The surface to be covered on coenzyme A pyrophosphatase from Synergistota posed a mixed chemical problem. Greasy side chains lay among charged ones, and beside them ran a strand with backbone groups open to hydrogen bonding. A binder had to cover the nonpolar parts without leaving the polar ones buried and unpaired.

The target sequence was: MANDREGAAGLRYVLSKIPSSDIDRDWKDLSGTPGRKSAVLVPVFPRNGELFLLLLERSASLRRHPGQIAFPGGAMEKGDRGPVDTALREFTEETGIPGERVEIVGTLPEVRAYSSDFSLFPVVGLIPSGVVPGDLSPDSHEVKSVLEVPLKELERTPVMENFIRRGKVLSYPVFRIGDGVNIWGATAWIILNLIRTLEDGEMKGSRCP

The starting design, a minibinder of 72 residues, was: MKVKAERLSDSVIRVDVFDDDGEKQYMRMDANIVNGEIVSVKSEMIDKRLTMDEFNEYAQIALDKAKEVLKS

Folding the sequences together gives this model.
Amino acid sequence: MANDREGAAGLRYVLSKIPSSDIDRDWKDLSGTPGRKSAVLVPVFPRNGELFLLLLERSASLRRHPGQIAFPGGAMEKGDRGPVDTALREFTEETGIPGERVEIVGTLPEVRAYSSDFSLFPVVGLIPSGVVPGDLSPDSHEVKSVLEVPLKELERTPVMENFIRRGKVLSYPVFRIGDGVNIWGATAWIILNLIRTLEDGEMKGSRCP
Amino acid sequence: MKVKAERLSDSVIRVDVFDDDGEKQYMRMDANIVNGEIVSVKSEMIDKRLTMDEFNEYAQIALDKAKEVLKS
């Protein structure tokens, strides 16, 4: 059995492999980004020696897929300096967890949301061990529930699903994690990129997965 | 890039997409045909390191190739 020091150090070592040179980017420096600019927080936390993700189940709405699983996040707003500010503001609004409790780890590649004209900038943030998500904001009518997903449940090849319209195909990954929980689209691409980054950083110089 | 297509049956065209040398397979698409039309596809990411943009580019190339075969 791994001792606690090696387990915790191992998780922090793996997280240290996520690129951090871009965390101070300003939205004004990203003006060439296609579409509308948005950010998500990819909240990670350790539990029982494993790394978990915090995800949100979205509430039903007239214009969105009810029950969609996504990271906390949203469009940039006036007053946000960059993607980190946007991600933390949205995270606090949607989870009730103060942004100062989040340690910014780094960033993942931008993805486009297929159903909207948004470019999503993923920011990885470490939530300290033992932090219980606060009450969801009573005014957060967009969030139905909070999900805690072990990263190992996502360390597999997702199924690719396809949508054809007017001679165009749009393909996206889907992670099916049981009990009817599906993570797909931009969220799934972000997760796939996270896993690839962690594997590369942990096993640099080894054969890629 | 090399794109290989094969009609597997009256209802399925398979397209495989490879690198320039034909040695590394990027993806596979099976296009399902009903009444002379492609109605759906199933795709598989063979190269596990493809980006979102790369996979969608290759998927479109594969669909276009399947349409070409269907017309022949």
């Amino acid at each position: 059995m791994a001792n606690d020091r090696e387990g915790a150090a191992g998780l922090r070592y793996v997280l240290s492999k996520i690129p951090s040179s871009d965390i101070d980017r300003d939205w004004k420096d990203l003006s060439g980004t296609p579409g509308r600019k948005s950010a998500v927080l990819v909240p990670v936390f350790p539990r029982n020696g494993e790394l978990f993700l915090l995800l949100l189940e979205r509430s039903a709405s007239l214009r969105r897929h009810p029950g969609q699983i996504a990271f906390p996040g949203g469009a940039m707003e006036k007053g946000d300096r960059g993607p980190v500010d946007t991600a933390l503001r949205e995270f606090t609004e949607e989870t009730g967890i103060p942004g100062e409790r989040v340690e910014i780890v780094g960033t993942l590649p931008e993805v486009r949301a297929y159903s909207s004209d948004f470019s999503l900038f993923p920011v990885v943030g470490l939530i300290p061990s033992g932090v219980v998500p606060g009450d969801l904001s009573p005014d957060s009518h967009e969030v139905k529930s909070v999900l805690e997903v072990p990263l190992k449940e996502l360390e597999r090849t997702p199924v690719m699903e396809n949508f054809i319209r007017r001679g165009k195909v749009l393909s996206y990954p889907v992670f099916r994690i049981g009990d009817g929980v599906n993570i797909w689209g931009a969220t799934a691409w972000i997760i796939l990129n996270l896993i690839r980054t962690l594997e590369d950083g942990e096993m640099k110089g080894s054969r890629c997965p | 890039m090399k794109v290989k297509a094969e009609r597997l049956s009256d209802s399925v065209i398979r397209v495989d997409v490879f690198d320039d040398d034909g040695e590394k397979q990027y993806m596979r698409m099976d296009a399902n045909i009903v009444n002379g039309e492609i109605v759906s596809v199933k795709s598989e990411m063979i190269d596990k390191r493809l980006t979102m943009d790369e996979f969608n580019e290759y998927a479109q190339i594969a669909l276009d190739k399947a349409k070409e075969v269907l017309k022949s």

All structures and shifts in binding described here came from a computer model's assessment of predicted complexes, and none was measured.

At the outset, the binder's fourth strand lay against the target's M160, N162, I164 and W189. The following loop reached target helix residues R196 and D200, and the binder's first helix ran from the target's R112 and W189 along its 167–171 segment. Each design was made from the best one so far, the incumbent, and compared with it.

The first design, M45->I, ranked worse than the start. On the binder's fourth strand, methionine had rested against the target's M160 and W189. Isoleucine touched the same residues, and binder R49 even gained a backbone hydrogen bond to target R196, so the contacts did not explain the loss. A shorter, branched side chain may simply have fitted less snugly.

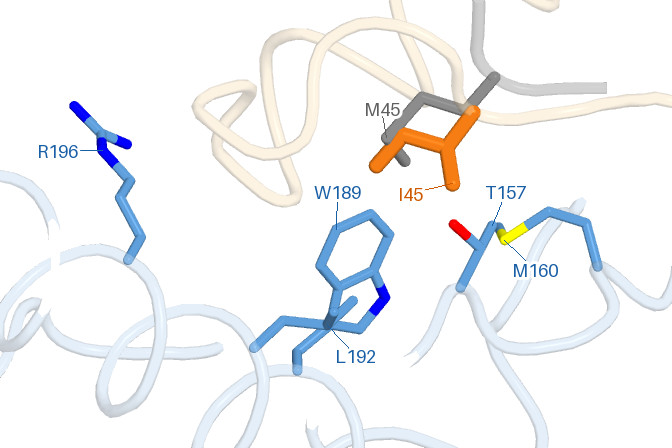
M45->I is shown near the target's M160 and W189, with the old side chain gray, the new one orange and target residues blue. Here and below, any dashes link polar atoms that lie close in one sampled model; the text follows the consensus of the predictions, so the two can differ.

With K67->M, in the binder's helix, predicted affinity was higher. Lysine had donated a hydrogen bond to the backbone of target G167, whereas methionine lay against that glycine, and binder L63 gained contact with target G167 and K168. Shedding a positive charge near K168 and packing more closely may have outweighed the lost bond. This design became the incumbent.

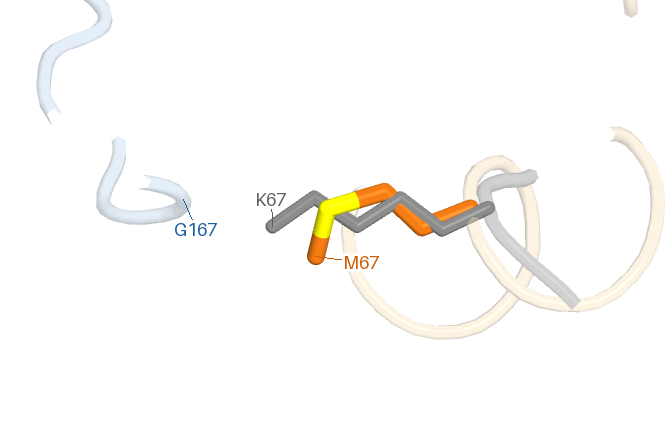
K67->M is shown beside the target's G167.

M45->F sent computed binding down. Phenylalanine kept methionine's contacts with target M160 and W189 and also reached L192. Touching more hydrophobic surface was not enough, perhaps because a rigid ring could not settle between these residues as a flexible chain could.

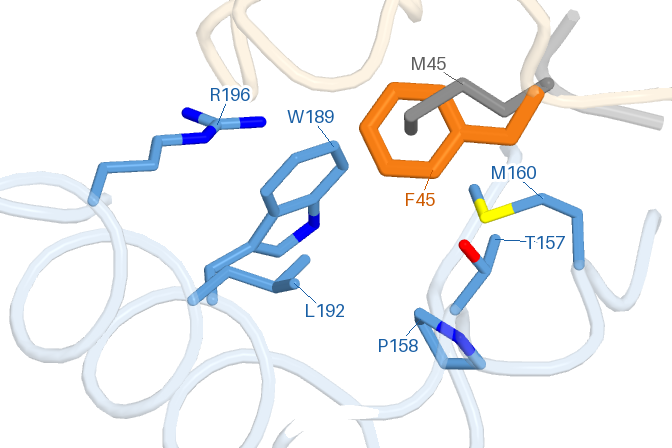
M45->F is shown with the target's M160, W189 and L192.

The change A59->G was expected to hurt badly. This helix alanine had only grazed the target's V169 and S171, and glycine kept just a faint contact with V169. So small a loss hardly accounted for the result. Glycine favors helices much less than alanine does, and it may have loosened the one carrying much of the interface.

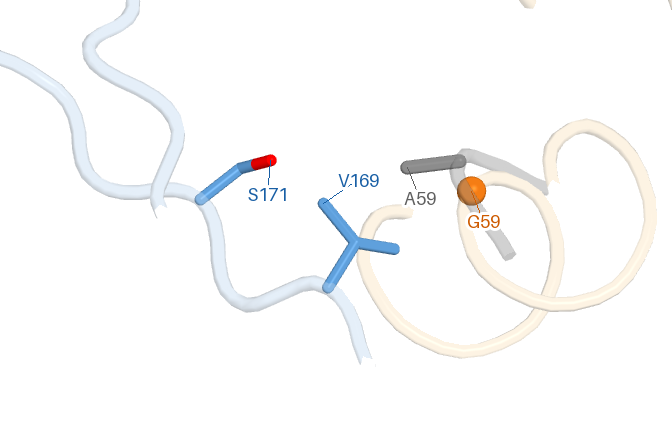
A59->G is shown opposite the target's V169 and S171.

At the same position, A59->I ranked far worse than the incumbent. The model could no longer place the binder with confidence, so the new contacts were unknown. Together with the glycine result, this suggested a tight space over target V169 and S171 that suited a small, helix-favoring residue.

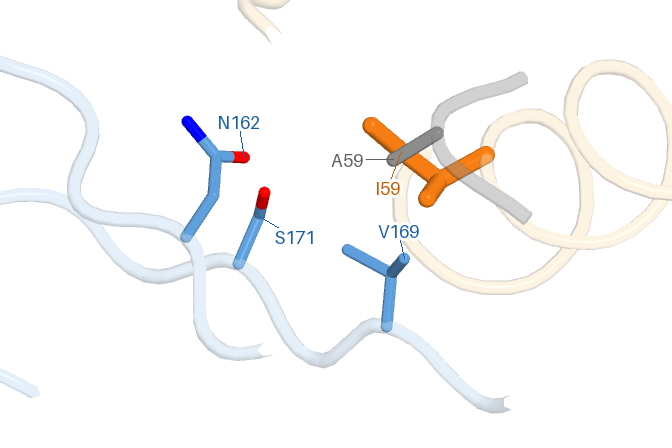
A59->I is shown with the target's N162, V169 and S171.

Predicted affinity was lower after M52->F, near the start of the binder's helix. Methionine had stretched across the target's V111, R112, Y114 and W189, while phenylalanine retained only W189. The ring apparently could not follow the path of the slimmer chain.

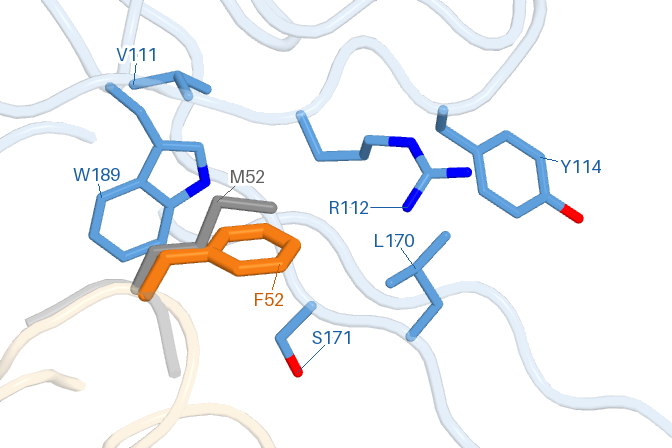
M52->F is shown among the target's V111, R112, Y114 and W189.

For E54->L + L63->E, computed binding dropped steeply, and no reliable bound arrangement emerged. In the binder's helix, E54 had made no lasting contact with the target, whereas L63 had covered target G167, K168 and V169. Putting a charge on that patch was the likelier cause, although the two changes were not tested separately.

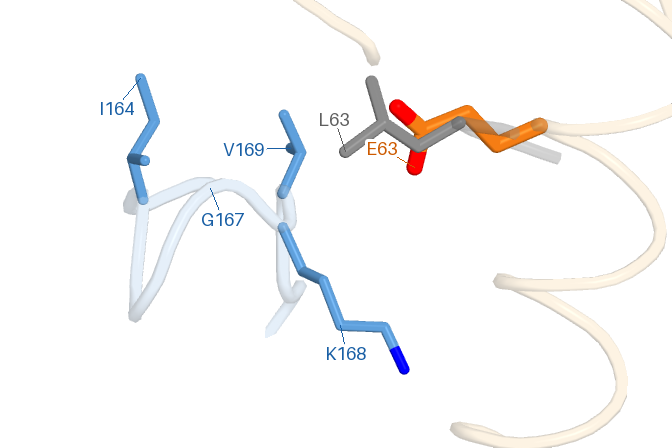
L63->E is shown with the target's I164, G167, K168 and V169.

The pair S43->T + L50->A ranked better and became the incumbent. On the binder's strand, threonine preserved serine's hydrogen bond to target N162 and added packing against it; threonine also suits strands well. In the loop, alanine kept the hydrogen bond to target R196, which came from the binder's backbone and needed no leucine side chain. Either change, or both, could have supplied the gain.

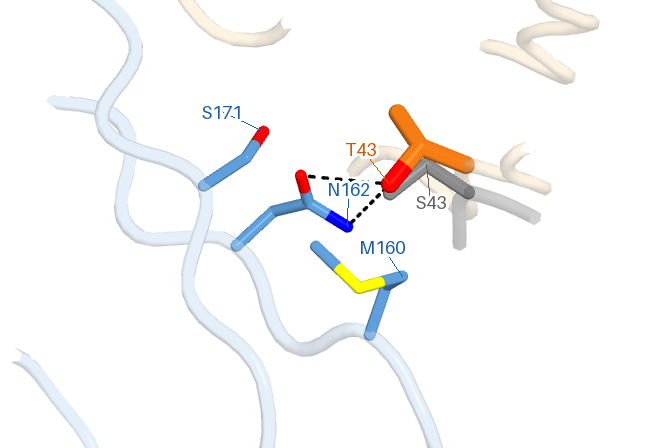
S43->T is shown near the target's M160, N162 and S171.

Q60->W left predicted affinity much lower. From the binder's helix, glutamine had hydrogen-bonded to the backbone of target G167 and V169 while lying against K168 and V169. Tryptophan held on to V169 alone. A glutamine amide can both donate and accept hydrogen bonds, whereas the indole can only donate, which probably made it a poor match for this exposed backbone.

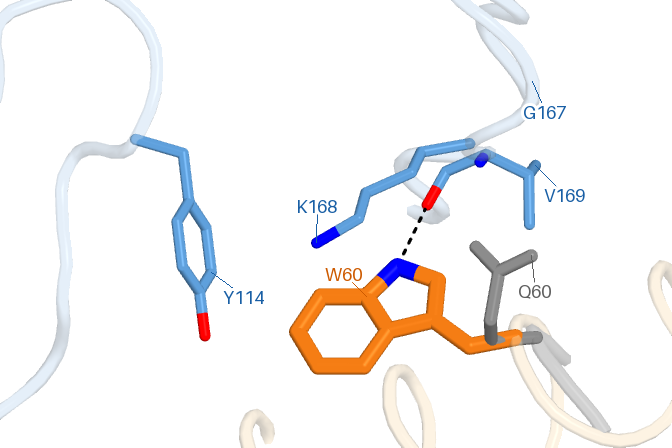
Q60->W is shown alongside the target's G167, K168 and V169.

Next came M52->Y, which was expected to hurt. Tyrosine touched the target's L170 and W189 but gave up V111, R112 and Y114, and a new hydrogen bond from binder T43 to target S171 did not make up the difference. Both aromatic replacements had now lost the same patch, pointing to a problem of shape.

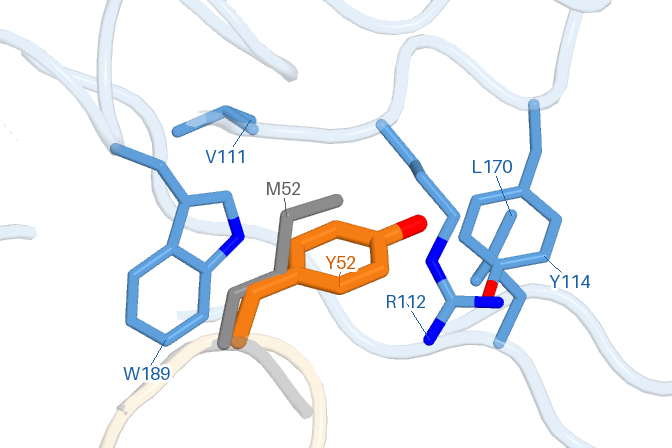
M52->Y is shown with the target's V111, R112, Y114, L170 and W189.

S40->D + N56->Q left computed binding about the same, and the incumbent stayed. Binder strand position 40 only brushed target I164, before and after. In the helix, glutamine kept asparagine's hydrogen bond to the backbone of target S171, added one to that of V169, and shifted its packing from S171 to L170. The longer amide seemed tolerated, though opposing effects of the two changes could have cancelled.

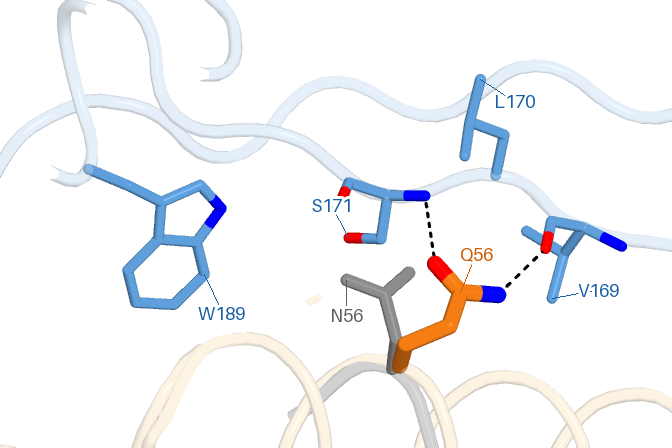
N56->Q is shown next to the target's V169, L170 and S171.

The design M45->I + N56->Y ranked far worse. Isoleucine touched target M160 but lost W189. Tyrosine spread over target Y114, L170, S171 and W189, yet forfeited the hydrogen bond to the S171 backbone. Elsewhere, binder T43 gained a bond to S171 and binder Q60 lost its packing against V169. The bulky ring may have disturbed its neighbors, but M45->I had already been unfavorable alone, so tyrosine could not take all the blame.

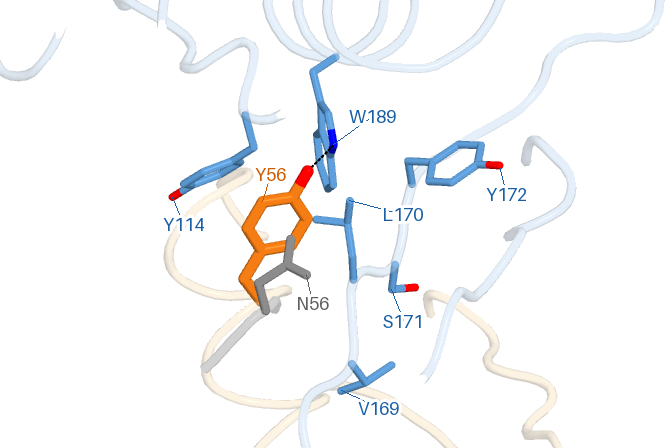
N56->Y is shown among the target's Y114, L170, S171 and W189.

With N56->H alone, computed binding went down. Histidine retained both the packing and the backbone hydrogen bond at target S171, and added contact with L170. Nothing in these contacts explained the decline, though a ring may have met the backbone at a poorer angle than an amide did.

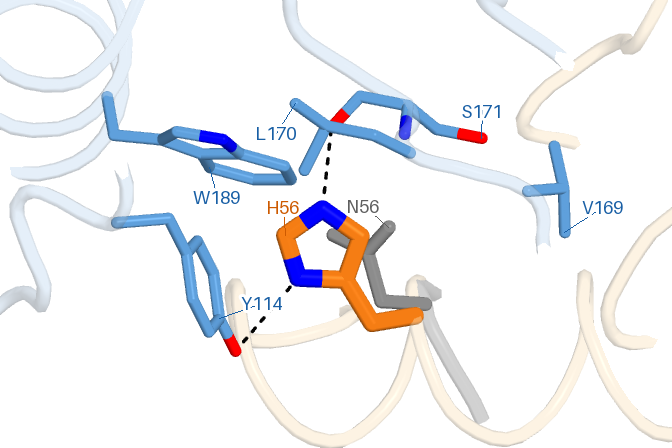
N56->H is shown near the target's V169, L170 and S171.

The change M52->Q gave a higher predicted affinity and was carried forward. Glutamine, unbranched near the backbone and flexible like methionine, still lay against target V111, R112 and W189. It lost Y114 but formed a hydrogen bond to the backbone of R112. The site seemed to reward a slender chain with a polar tip.

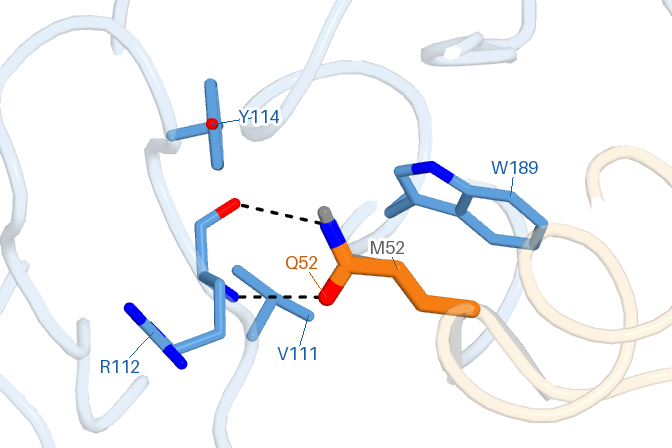
M52->Q is shown with the target's V111, R112, Y114 and W189.

M45->Y + A50->D was expected to hurt severely. Tyrosine added target P158 and L192 to methionine's contacts with M160 and W189. Aspartate lost the loop's backbone hydrogen bond to target R196 and merely skimmed W189. A ring at 45 might have displaced the loop, or the new charge might have rearranged it; this design could not tell them apart.

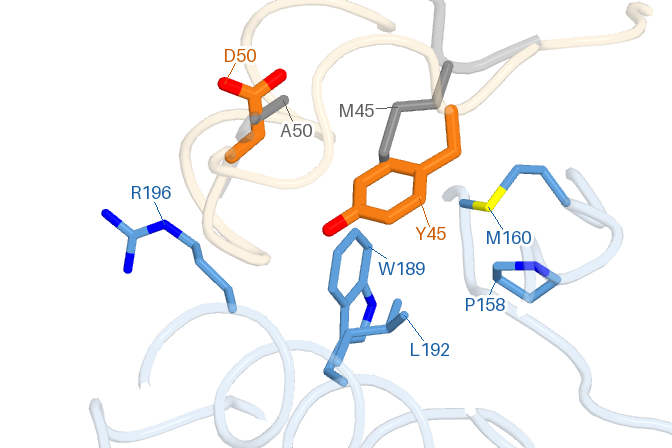
M45->Y + A50->D is shown with the target's P158, M160, W189, L192 and R196.

The best design overall therefore carried S43->T + L50->A + M52->Q + K67->M. It ranked far better than the start, and its interface was predicted with confidence.

Its sequence was: MKVKAERLSDSVIRVDVFDDDGEKQYMRMDANIVNGEIVSVKTEMIDKRATQDEFNEYAQIALDKAMEVLKS

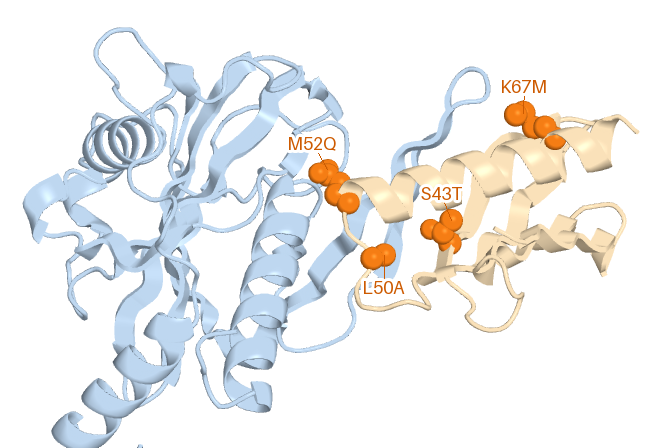
The whole final complex is shown with the target pale blue, the binder pale orange and the side chains that differ from the start as orange spheres.

The predictions favored a binder that met this target's exposed backbone with amides: glutamine at 52 for target R112, asparagine or possibly glutamine at 56 for S171, and glutamine at 60 for G167 and V169. For nonpolar cover, they favored flexible methionine at 45 over target M160 and W189, and leucine at 63 with methionine at 67 around G167. Binder V41 and F55, never varied, completed that cover. Position 59 did best as alanine. Threonine at 43, facing target N162, and alanine at 50 were favored as a pair, in a design whose loop kept its backbone bonds to R196 and the salt bridge from binder R49 to target D200.

The predictions argued against rings at 45, 52, 56 and 60, isoleucine at 45, and either glycine or bulk at 59. Less certainly, they disfavored acidic residues at 50 and 63. On this surface, side chains that fitted closely and paired with the backbone were generally expected to bind better than larger ones, even when those touched more of the target.